A nanobody against Cas5: what each substitution does at the interface

The target is the type I-B CRISPR-associated protein Cas5 from Methanococcus, and the chain used here may be just one domain of it. Cas5 proteins belong to the RNA-guided complexes with which many microbes recognize foreign DNA. Everything below, poses and binding outcomes alike, comes out of structure prediction; none of it has been measured.

Target sequence: MKSVVFSAKSEYGRFRKPYTTTSALTFLCIHPVAAKGLIGSLMGIDKSDLYEETKDLKIGIEVLGEINKDLQSVKLLSLKNGMFHFPSNIEFLRCPHYRFYVTWNENKLNELNDKLNVGEWEFTPYLGVSESIAKINHEGMSEVLKVNKADFVNTIIPTKNILPKINLNIKMYSDKIPVKNNSNREYIEYEKIVFAEKNPLYGEISSDDIYQVGGKNVYFF

The binder is a nanobody, a single antibody domain that makes most of its contacts through three loops, CDR1, CDR2 and CDR3. Its residues are numbered straight along the chain, not by an antibody scheme.

Starting design: QVQLQESGGGLVQPGGSLRLSCAASGRTSGIIQMSWFRQAPGKEREFVATAAWDRDDTFYADSVQGRFTVSRDNAKNTVYLQMNSLKPEDTAVYYCAIALENYDGELETYWGQGTQVTVSS

The predicted pose of the binder on its target:
Amino acid sequence: MKSVVFSAKSEYGRFRKPYTTTSALTFLCIHPVAAKGLIGSLMGIDKSDLYEETKDLKIGIEVLGEINKDLQSVKLLSLKNGMFHFPSNIEFLRCPHYRFYVTWNENKLNELNDKLNVGEWEFTPYLGVSESIAKINHEGMSEVLKVNKADFVNTIIPTKNILPKINLNIKMYSDKIPVKNNSNREYIEYEKIVFAEKNPLYGEISSDDIYQVGGKNVYFF
Amino acid sequence: QVQLQESGGGLVQPGGSLRLSCAASGRTSGIIQMSWFRQAPGKEREFVATAAWDRDDTFYADSVQGRFTVSRDNAKNTVYLQMNSLKPEDTAVYYCAIALENYDGELETYWGQGTQVTVSS
Repeated sequence: MKSVVFSAKSEYGRFRKPYTTTSALTFLCIHPVAAKGLIGSLMGIDKSDLYEETKDLKIGIEVLGEINKDLQSVKLLSLKNGMFHFPSNIEFLRCPHYRFYVTWNENKLNELNDKLNVGEWEFTPYLGVSESIAKINHEGMSEVLKVNKADFVNTIIPTKNILPKINLNIKMYSDKIPVKNNSNREYIEYEKIVFAEKNPLYGEISSDDIYQVGGKNVYFF
Repeated sequence: QVQLQESGGGLVQPGGSLRLSCAASGRTSGIIQMSWFRQAPGKEREFVATAAWDRDDTFYADSVQGRFTVSRDNAKNTVYLQMNSLKPEDTAVYYCAIALENYDGELETYWGQGTQVTVSS
């Protein structure tokens, strides 16, 4: 079993929280649903086909960048019966940077690897909503090996699958992120995840589904 | 903003037992886990045990597995460490620590003052 590994970074990213009203908040990192969307853009998969074509795609997400949230004010204009504007605050991530570990059916995985090698995309890639173009770097293809016991993980992982080891020198973050959508692009399943900033997360891992990919310990969503 | 108070330390003979307690007070919403660490004279602080706050998962250092049991009482914001079959090498100051999620999703760590456990040789 093999995994394709690539990284993506941009100047800004935003993974919109759907339940906010007056402020447009972001998830702390890219979530699996958005990561499948990014891969769909690289592969040229229309939004209408994305759910069905990515059903068997599994994703591991390593956070390579610092977590920096900015709040920006934007003006909204109405052109109906006149001009007026309302301030609106939009939360975004500055300099998001991720590594992705992808498993998929053999044909799709080989196609993704080939497109990453050539570096030509069918649709323009973004990290979240279309604010900044993502820079994609192909890292290669590696074997996926099941790990019997691990004391660290390089990717985000559900909080139910790890008791993190406290370390005063390393920032850790937790967020409740969407992990599954339906064919209407609605989020139907959320997971509380944890990760360490720019470091492996050490702790007691209670999942049988940790895999080694290129010397990294990966949890697949 | 969070205070941790350990208790239950003392002097015990080899093979004996002690039960440590750690109560959290102040801002305690958002606790993820509570943990025990220890520091012997001349050594670095080492992990002993942890308990998840929202489920029954626990984790132990190899050196205490099978002898120590961590448990919790969420209503009292308290974690316990039952230490059985104590050995002289268990002699240390025992510290309580919590990991607590803040409004921005960052996990903050708070430490107690420690309680001395001495196992006479």

In the predicted pose, the nanobody sits against a group of target strands and the loops beside them. CDR3 does much of the work: the backbones of G105 and L107 hydrogen-bond with the backbones of the target's S174 and M172, E101 forms a salt bridge with the target's K192, and E106 rests on Y173. In CDR2, R55 reaches the target's T159–I162 stretch, T50 sits on L163 and F59 on E204. Q33 in CDR1 hydrogen-bonds to the backbone of P164. Along one edge, F37, T109 and W111 cover a greasy patch made by the target's I166 and L168. This design is the first parent, and each trial is compared with the parent of the moment.

Trial 1 combines R55→S/T109→S. In the parent, R55 in CDR2 uses its side chain to hydrogen-bond to the backbone of the target's T159 and I162, and it also lies on K160. T109, near the end of CDR3, packs against I166 and L168. The binder with R55→S/T109→S is predicted to underperform the parent by a wide margin, so the parent stays. The model does not settle on a placement for the variant, so its new contacts can't be read. Serine is much shorter than arginine and probably can't span the same distance, but the pair alone can't say which substitution does the harm.

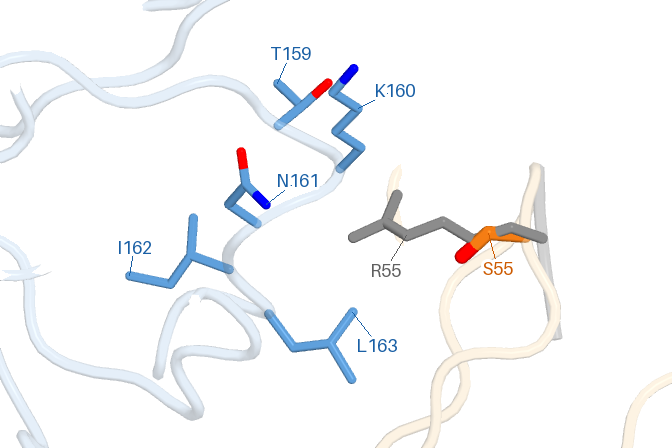
R55→S, with the old side chain in gray, the new one in orange and the target's T159, K160, N161, I162 and L163 in blue; the variant is laid onto the earlier design's pose. Dashes in these pictures mark polar contacts in a single prediction; only those that persist from model to model count as bonds in the text.

Trial 2 is E101→Y. E101 sits in CDR3, where its negative charge pairs with the positive charge of the target's K192. Relative to the parent, E101→Y makes the predicted interaction with the target weaker, and the parent is kept. Again the model gives no reliable placement, so the contacts don't explain the result. One possibility is that a bulky, rigid ring is harder to accommodate here than a flexible charged chain.

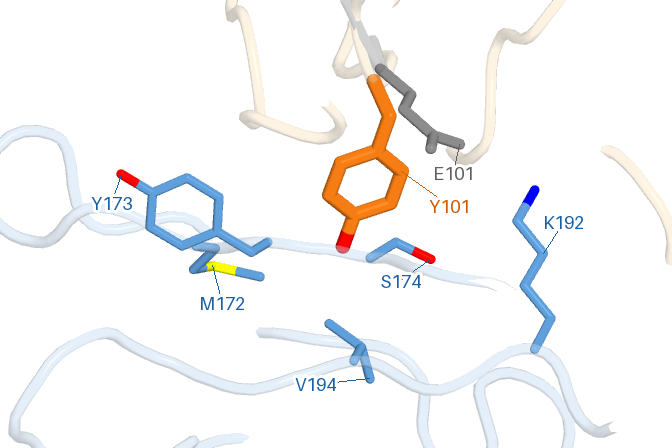
E101→Y beside the target's M172, Y173, S174, K192 and V194.

Trial 3 is A97→L. A97 lies at the start of CDR3 and only grazes the target's I166. Here's what A97→L does to this binder: it keeps predicted affinity about where it was, and the parent stays. The leucine does pack on I166, Q33 now touches I166 as well, and E101 settles against S174. But F37 gives up its own contact with I166. The likely reading is that the new greasy contact partly replaces an old one instead of adding to it.

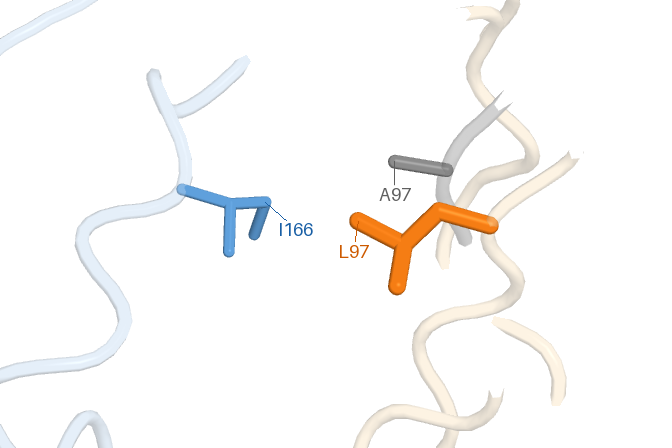
A97→L next to the target's I166.

Trial 4 combines E101→R/T109→V. E101 still holds its salt bridge with the target's K192, and T109 still packs on I166 and L168. If the binder takes on E101→R/T109→V, its engagement with the target will likely be enhanced, and this variant becomes the parent. R101 trades partners: it forms a salt bridge with the target's D175, packs on S174 and hydrogen-bonds to that residue's backbone, though it also sits near the like charge of K17. V109 keeps the same neighbors as the threonine. The gain may come from the arginine's new partners, from a greasier side chain on a greasy patch, or from both; the pair doesn't separate them.

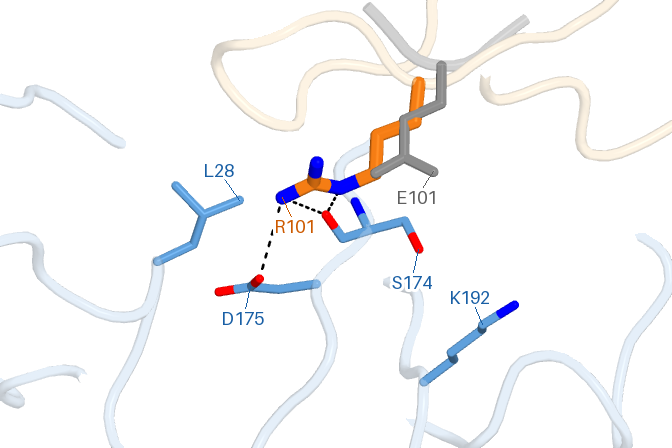
E101→R beside the target's L28, S174, D175 and K192.

Trial 5 is G105→K. G105 is the CDR3 glycine whose backbone hydrogen-bonds with the backbone of the target's S174. G105→K likely makes the binder, relative to the parent, a far looser binder, and the parent stays. No dependable placement comes out of the model. Glycine has no side chain, so a plausible reason is that a long lysine gets in the way where the loop's backbone runs close to the target.

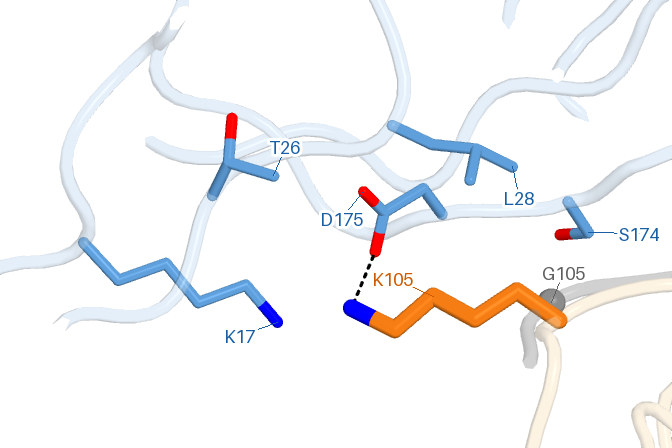
G105→K beside the target's K17, T26, L28, S174 and D175.

Trial 6 is V109→W. V109 packs on both I166 and L168 of the target. V109→W leaves the predicted hold of the binder on the target, versus the parent, looser, so the valine remains. The tryptophan keeps I166 but loses L168, while the neighboring W111 picks up a contact with I166. The big ring is probably too large to nestle against both residues as valine does.

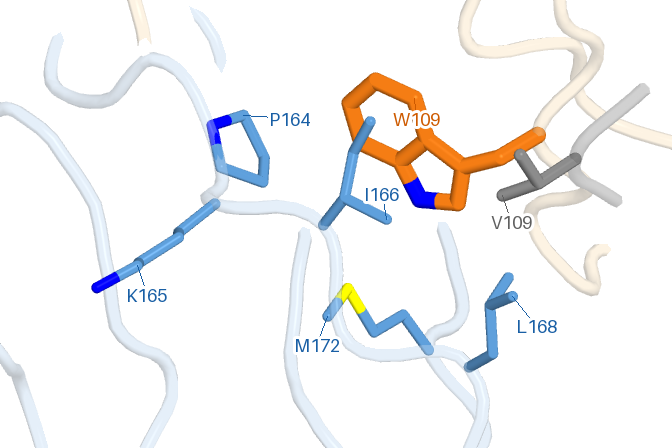
V109→W beside the target's P164, K165, I166, L168 and M172.

Trial 7 is D104→Q. In this parent, D104 in CDR3 forms a salt bridge with the target's K69. The binder with D104→Q is predicted to roughly match the parent, which is kept. The uncharged glutamine only grazes L28 and K69, while R55 gains a hydrogen bond to the backbone of K160. Either the lost charge pair was worth little, or the change at R55 makes up for it.

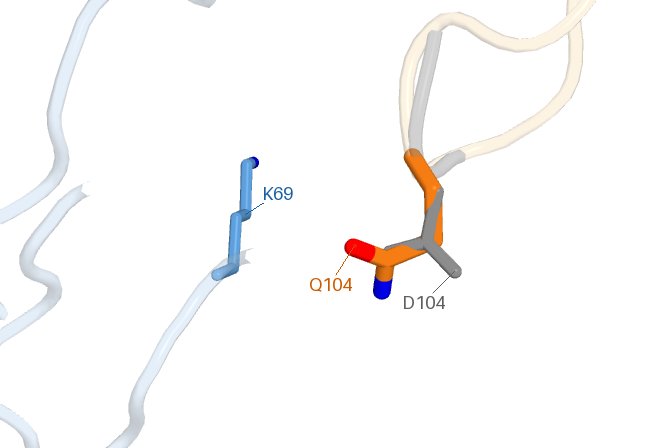
D104→Q next to the target's K69.

Trial 8 is I32→F. I32 sits in CDR1 and makes no lasting contact with the target. Relative to the parent, I32→F makes the predicted interaction with the target far stronger, and it becomes the parent. F32 packs on the target's T159, P164, S174 and V194. F59 also gains L163, while V109 lets go of L168. The likely reason is that the larger aromatic ring covers target surface that the isoleucine left alone.

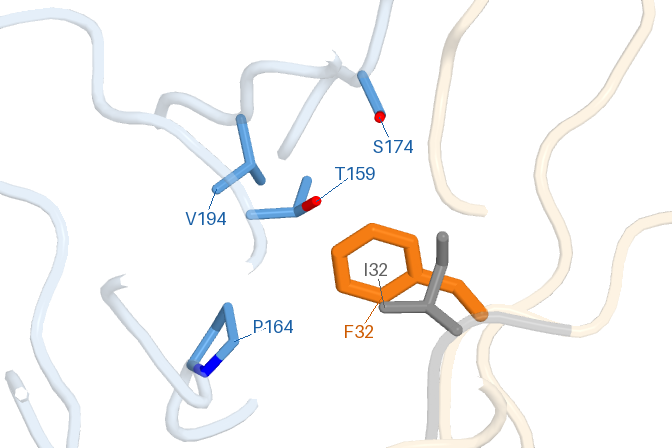
I32→F beside the target's T159, P164, S174 and V194.

Trial 9 is D57→S. D57, in CDR2, brushes the target's K160, L163 and S206 without settling on any of them. Here's what D57→S does to this binder: it leaves predicted affinity about unchanged, and the parent stays. S57 just brushes L163, and V109 regains L168. Since the aspartate had no firm contact, there was probably little to lose.

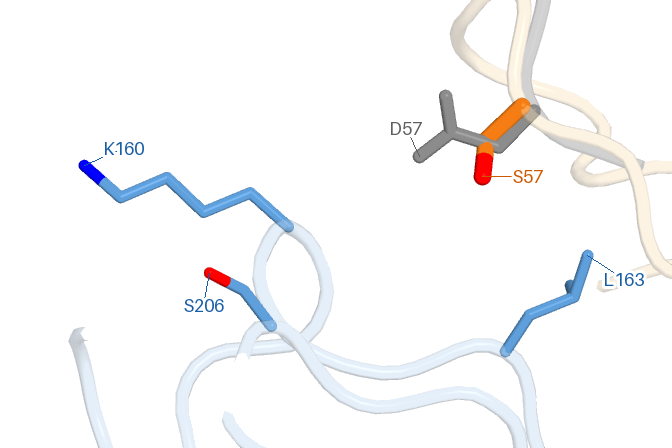
D57→S beside the target's K160, L163 and S206.

Trial 10 is R55→W. R55 still hydrogen-bonds to the backbone of the target's T159 and I162 and lies on K160. If the binder takes on R55→W, its engagement with the target will likely be severely impaired, so the arginine stays. W55 packs on T159 alone, and V109's return to L168 doesn't rescue the design. Tryptophan offers surface, but apparently not a substitute for the arginine's hydrogen bonds.

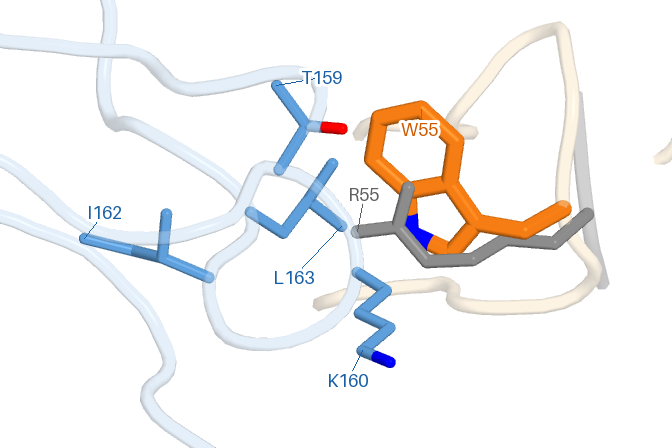
R55→W beside the target's T159, K160, I162 and L163.

Trial 11 combines D104→N/L107→G. D104 now only grazes the target's L28, K69 and Y173. L107 does more: its backbone hydrogen-bonds with that of M172, and its side chain packs on M172, Y173 and S174. D104→N/L107→G likely makes the binder, relative to the parent, a much looser binder, and the parent stays. The model finds no trustworthy placement. Losing the leucine's greasy side chain is the likelier culprit, given how mild D104→Q was in an earlier parent, but the pair leaves this open.

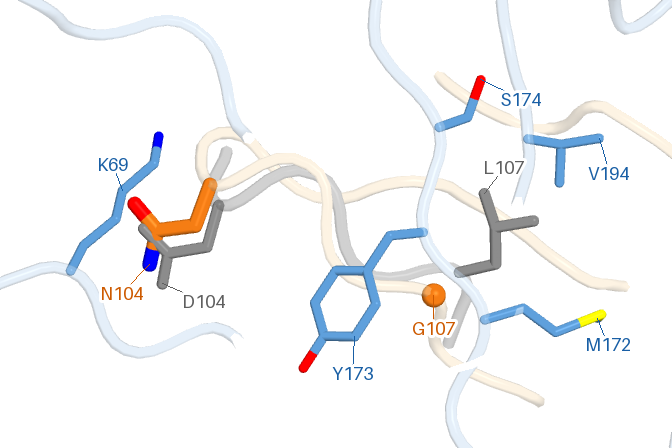
L107→G and D104→N beside the target's K69, M172, Y173, S174 and V194, with the variant laid onto the earlier design's pose.

Trial 12 combines R55→Y/T58→F. R55 has the same hydrogen bonds and the same contact with K160 as before, while T58, also in CDR2, only skims the target's L163. R55→Y/T58→F leaves the predicted hold of the binder on the target, versus the parent, looser, and the parent is kept. Y55 packs on T159 and K160 but makes no hydrogen bond there, and F58 still only skims L163. F59 loses L163 and W111 loses L168, though V109 regains L168. The missing hydrogen bonds fit the result, but T58→F may contribute.

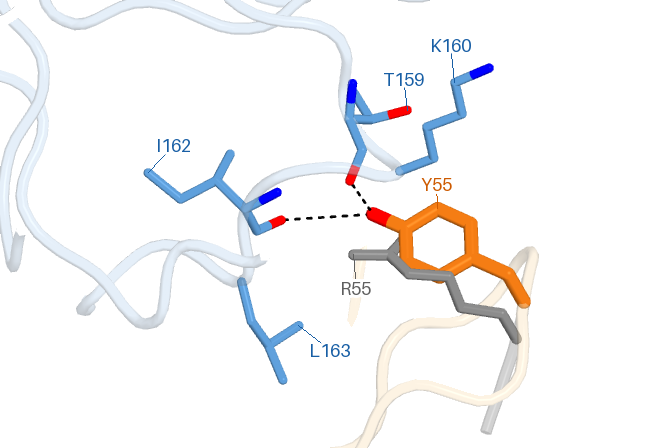
R55→Y beside the target's T159, K160, I162 and L163.

Trial 13 combines R101→S/E106→L. R101 has its salt bridge with the target's D175 and its contacts with S174; E106 packs on K171 and Y173. The binder with R101→S/E106→L is predicted to perform about as well as the parent, which stays. S101 touches nothing steadily, while L106 rests on the same K171 and Y173. Perhaps the arginine's contacts add little, or perhaps the leucine compensates for them; the pair can't tell.

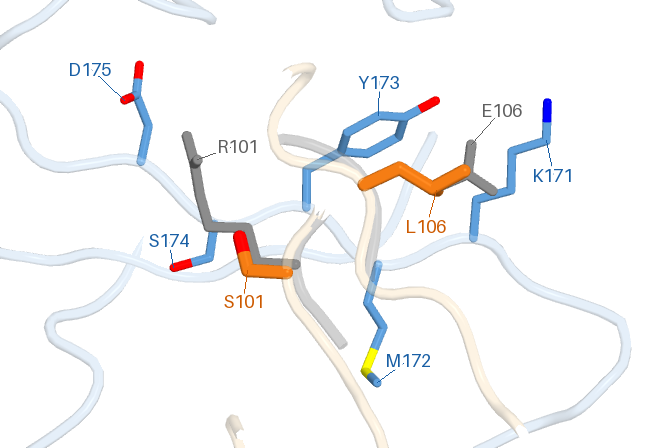
E106→L and R101→S beside the target's K171, M172, Y173, S174 and D175.

Trial 14 is R55→G, which strips away the side chain that hydrogen-bonds to the backbone of T159 and I162 and covers K160. Relative to the parent, R55→G makes the predicted interaction with the target far weaker, and the parent stays. G55 has no steady contact with the target. With no side chain, glycine can't replace anything the arginine's did, which probably accounts for the loss.

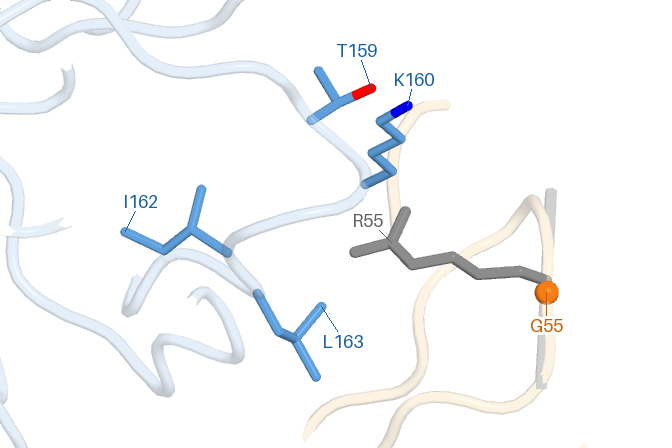
R55→G beside the target's T159, K160, I162 and L163.

Trial 15 is A99→L. A99 sits in CDR3 and makes no steady contact with the target. Here's what A99→L does to this binder: it raises predicted affinity, and the variant becomes the parent. L99 packs on the target's M172, and V109 regains L168, while F59 loses L163 and W111 loses L168. A greasy side chain meeting a greasy methionine is the probable source of the gain.

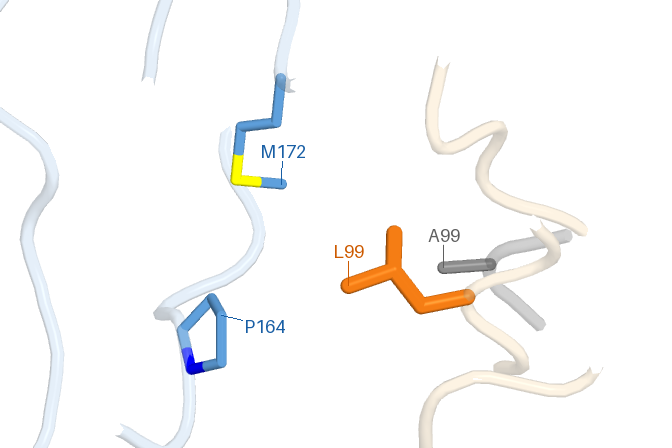
A99→L beside the target's P164 and M172.

Trial 16 combines T58→V/V109→M. T58 grazes the target's L163, and V109 packs on I166 and L168. If the binder takes on T58→V/V109→M, its engagement with the target will likely be impaired, so the parent stays. V58 still grazes L163. M109 holds I166 but not L168, which W111 now touches instead. Methionine's longer chain may fit this patch less well than compact valine, though T58→V can't be ruled out as a contributor.

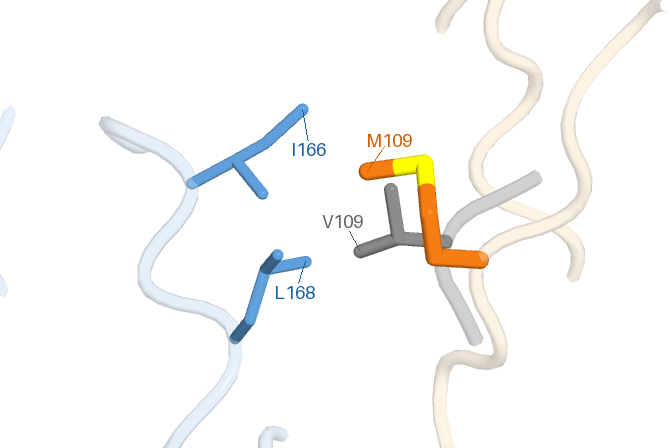
V109→M beside the target's I166 and L168.

The best design overall is therefore the parent that came out of trial 15. It carries I32→F, A99→L, E101→R and T109→V, and it is predicted to bind far more strongly than the starting design.

Final design: QVQLQESGGGLVQPGGSLRLSCAASGRTSGIFQMSWFRQAPGKEREFVATAAWDRDDTFYADSVQGRFTVSRDNAKNTVYLQMNSLKPEDTAVYYCAILLRNYDGELEVYWGQGTQVTVSS

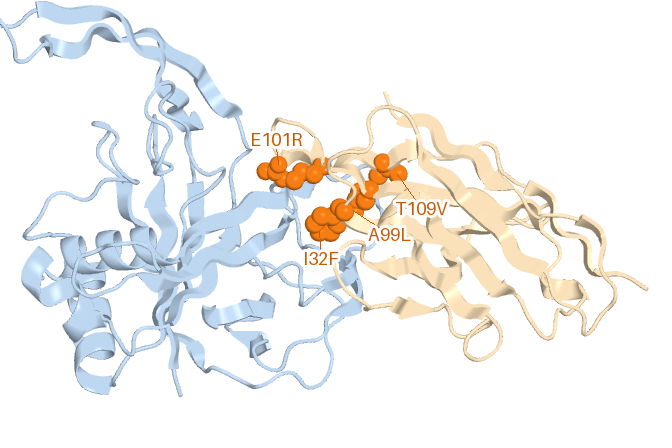
The whole final complex, with the target in pale blue, the binder in pale orange and the side chains that differ from the start as orange spheres.

What does this target want from a binder? The predictions favor, above all, an arginine at position 55, long enough to hydrogen-bond to the backbone of the target's T159 and I162. Tryptophan and glycine each cost a great deal there on their own, and the pairs containing serine or tyrosine also lose. At position 32 they favor a phenylalanine that covers T159, P164, S174 and V194, and at position 99 a leucine against M172.

In the middle of CDR3, the predictions favor keeping G105 free of a long side chain, so that the backbone can stay close to S174. They also suggest keeping L107, though that evidence comes from a pair. Position 109 seems to want a compact, greasy side chain that reaches both I166 and L168: valine does, tryptophan does not and loses, and methionine loses too, though in company. Position 101 is less clear. Arginine arrives with a gain and serine with no change, each alongside another substitution, while tyrosine alone is worse.

Positions 57, 97 and 104 look forgiving of the single substitutions tried. The leucine at 97 is also a caution: an extra greasy contact brings little if a neighbor gives one up. The things to avoid are losing the arginine's reach at 55, crowding the loop at 105, and putting an oversized side chain at 109.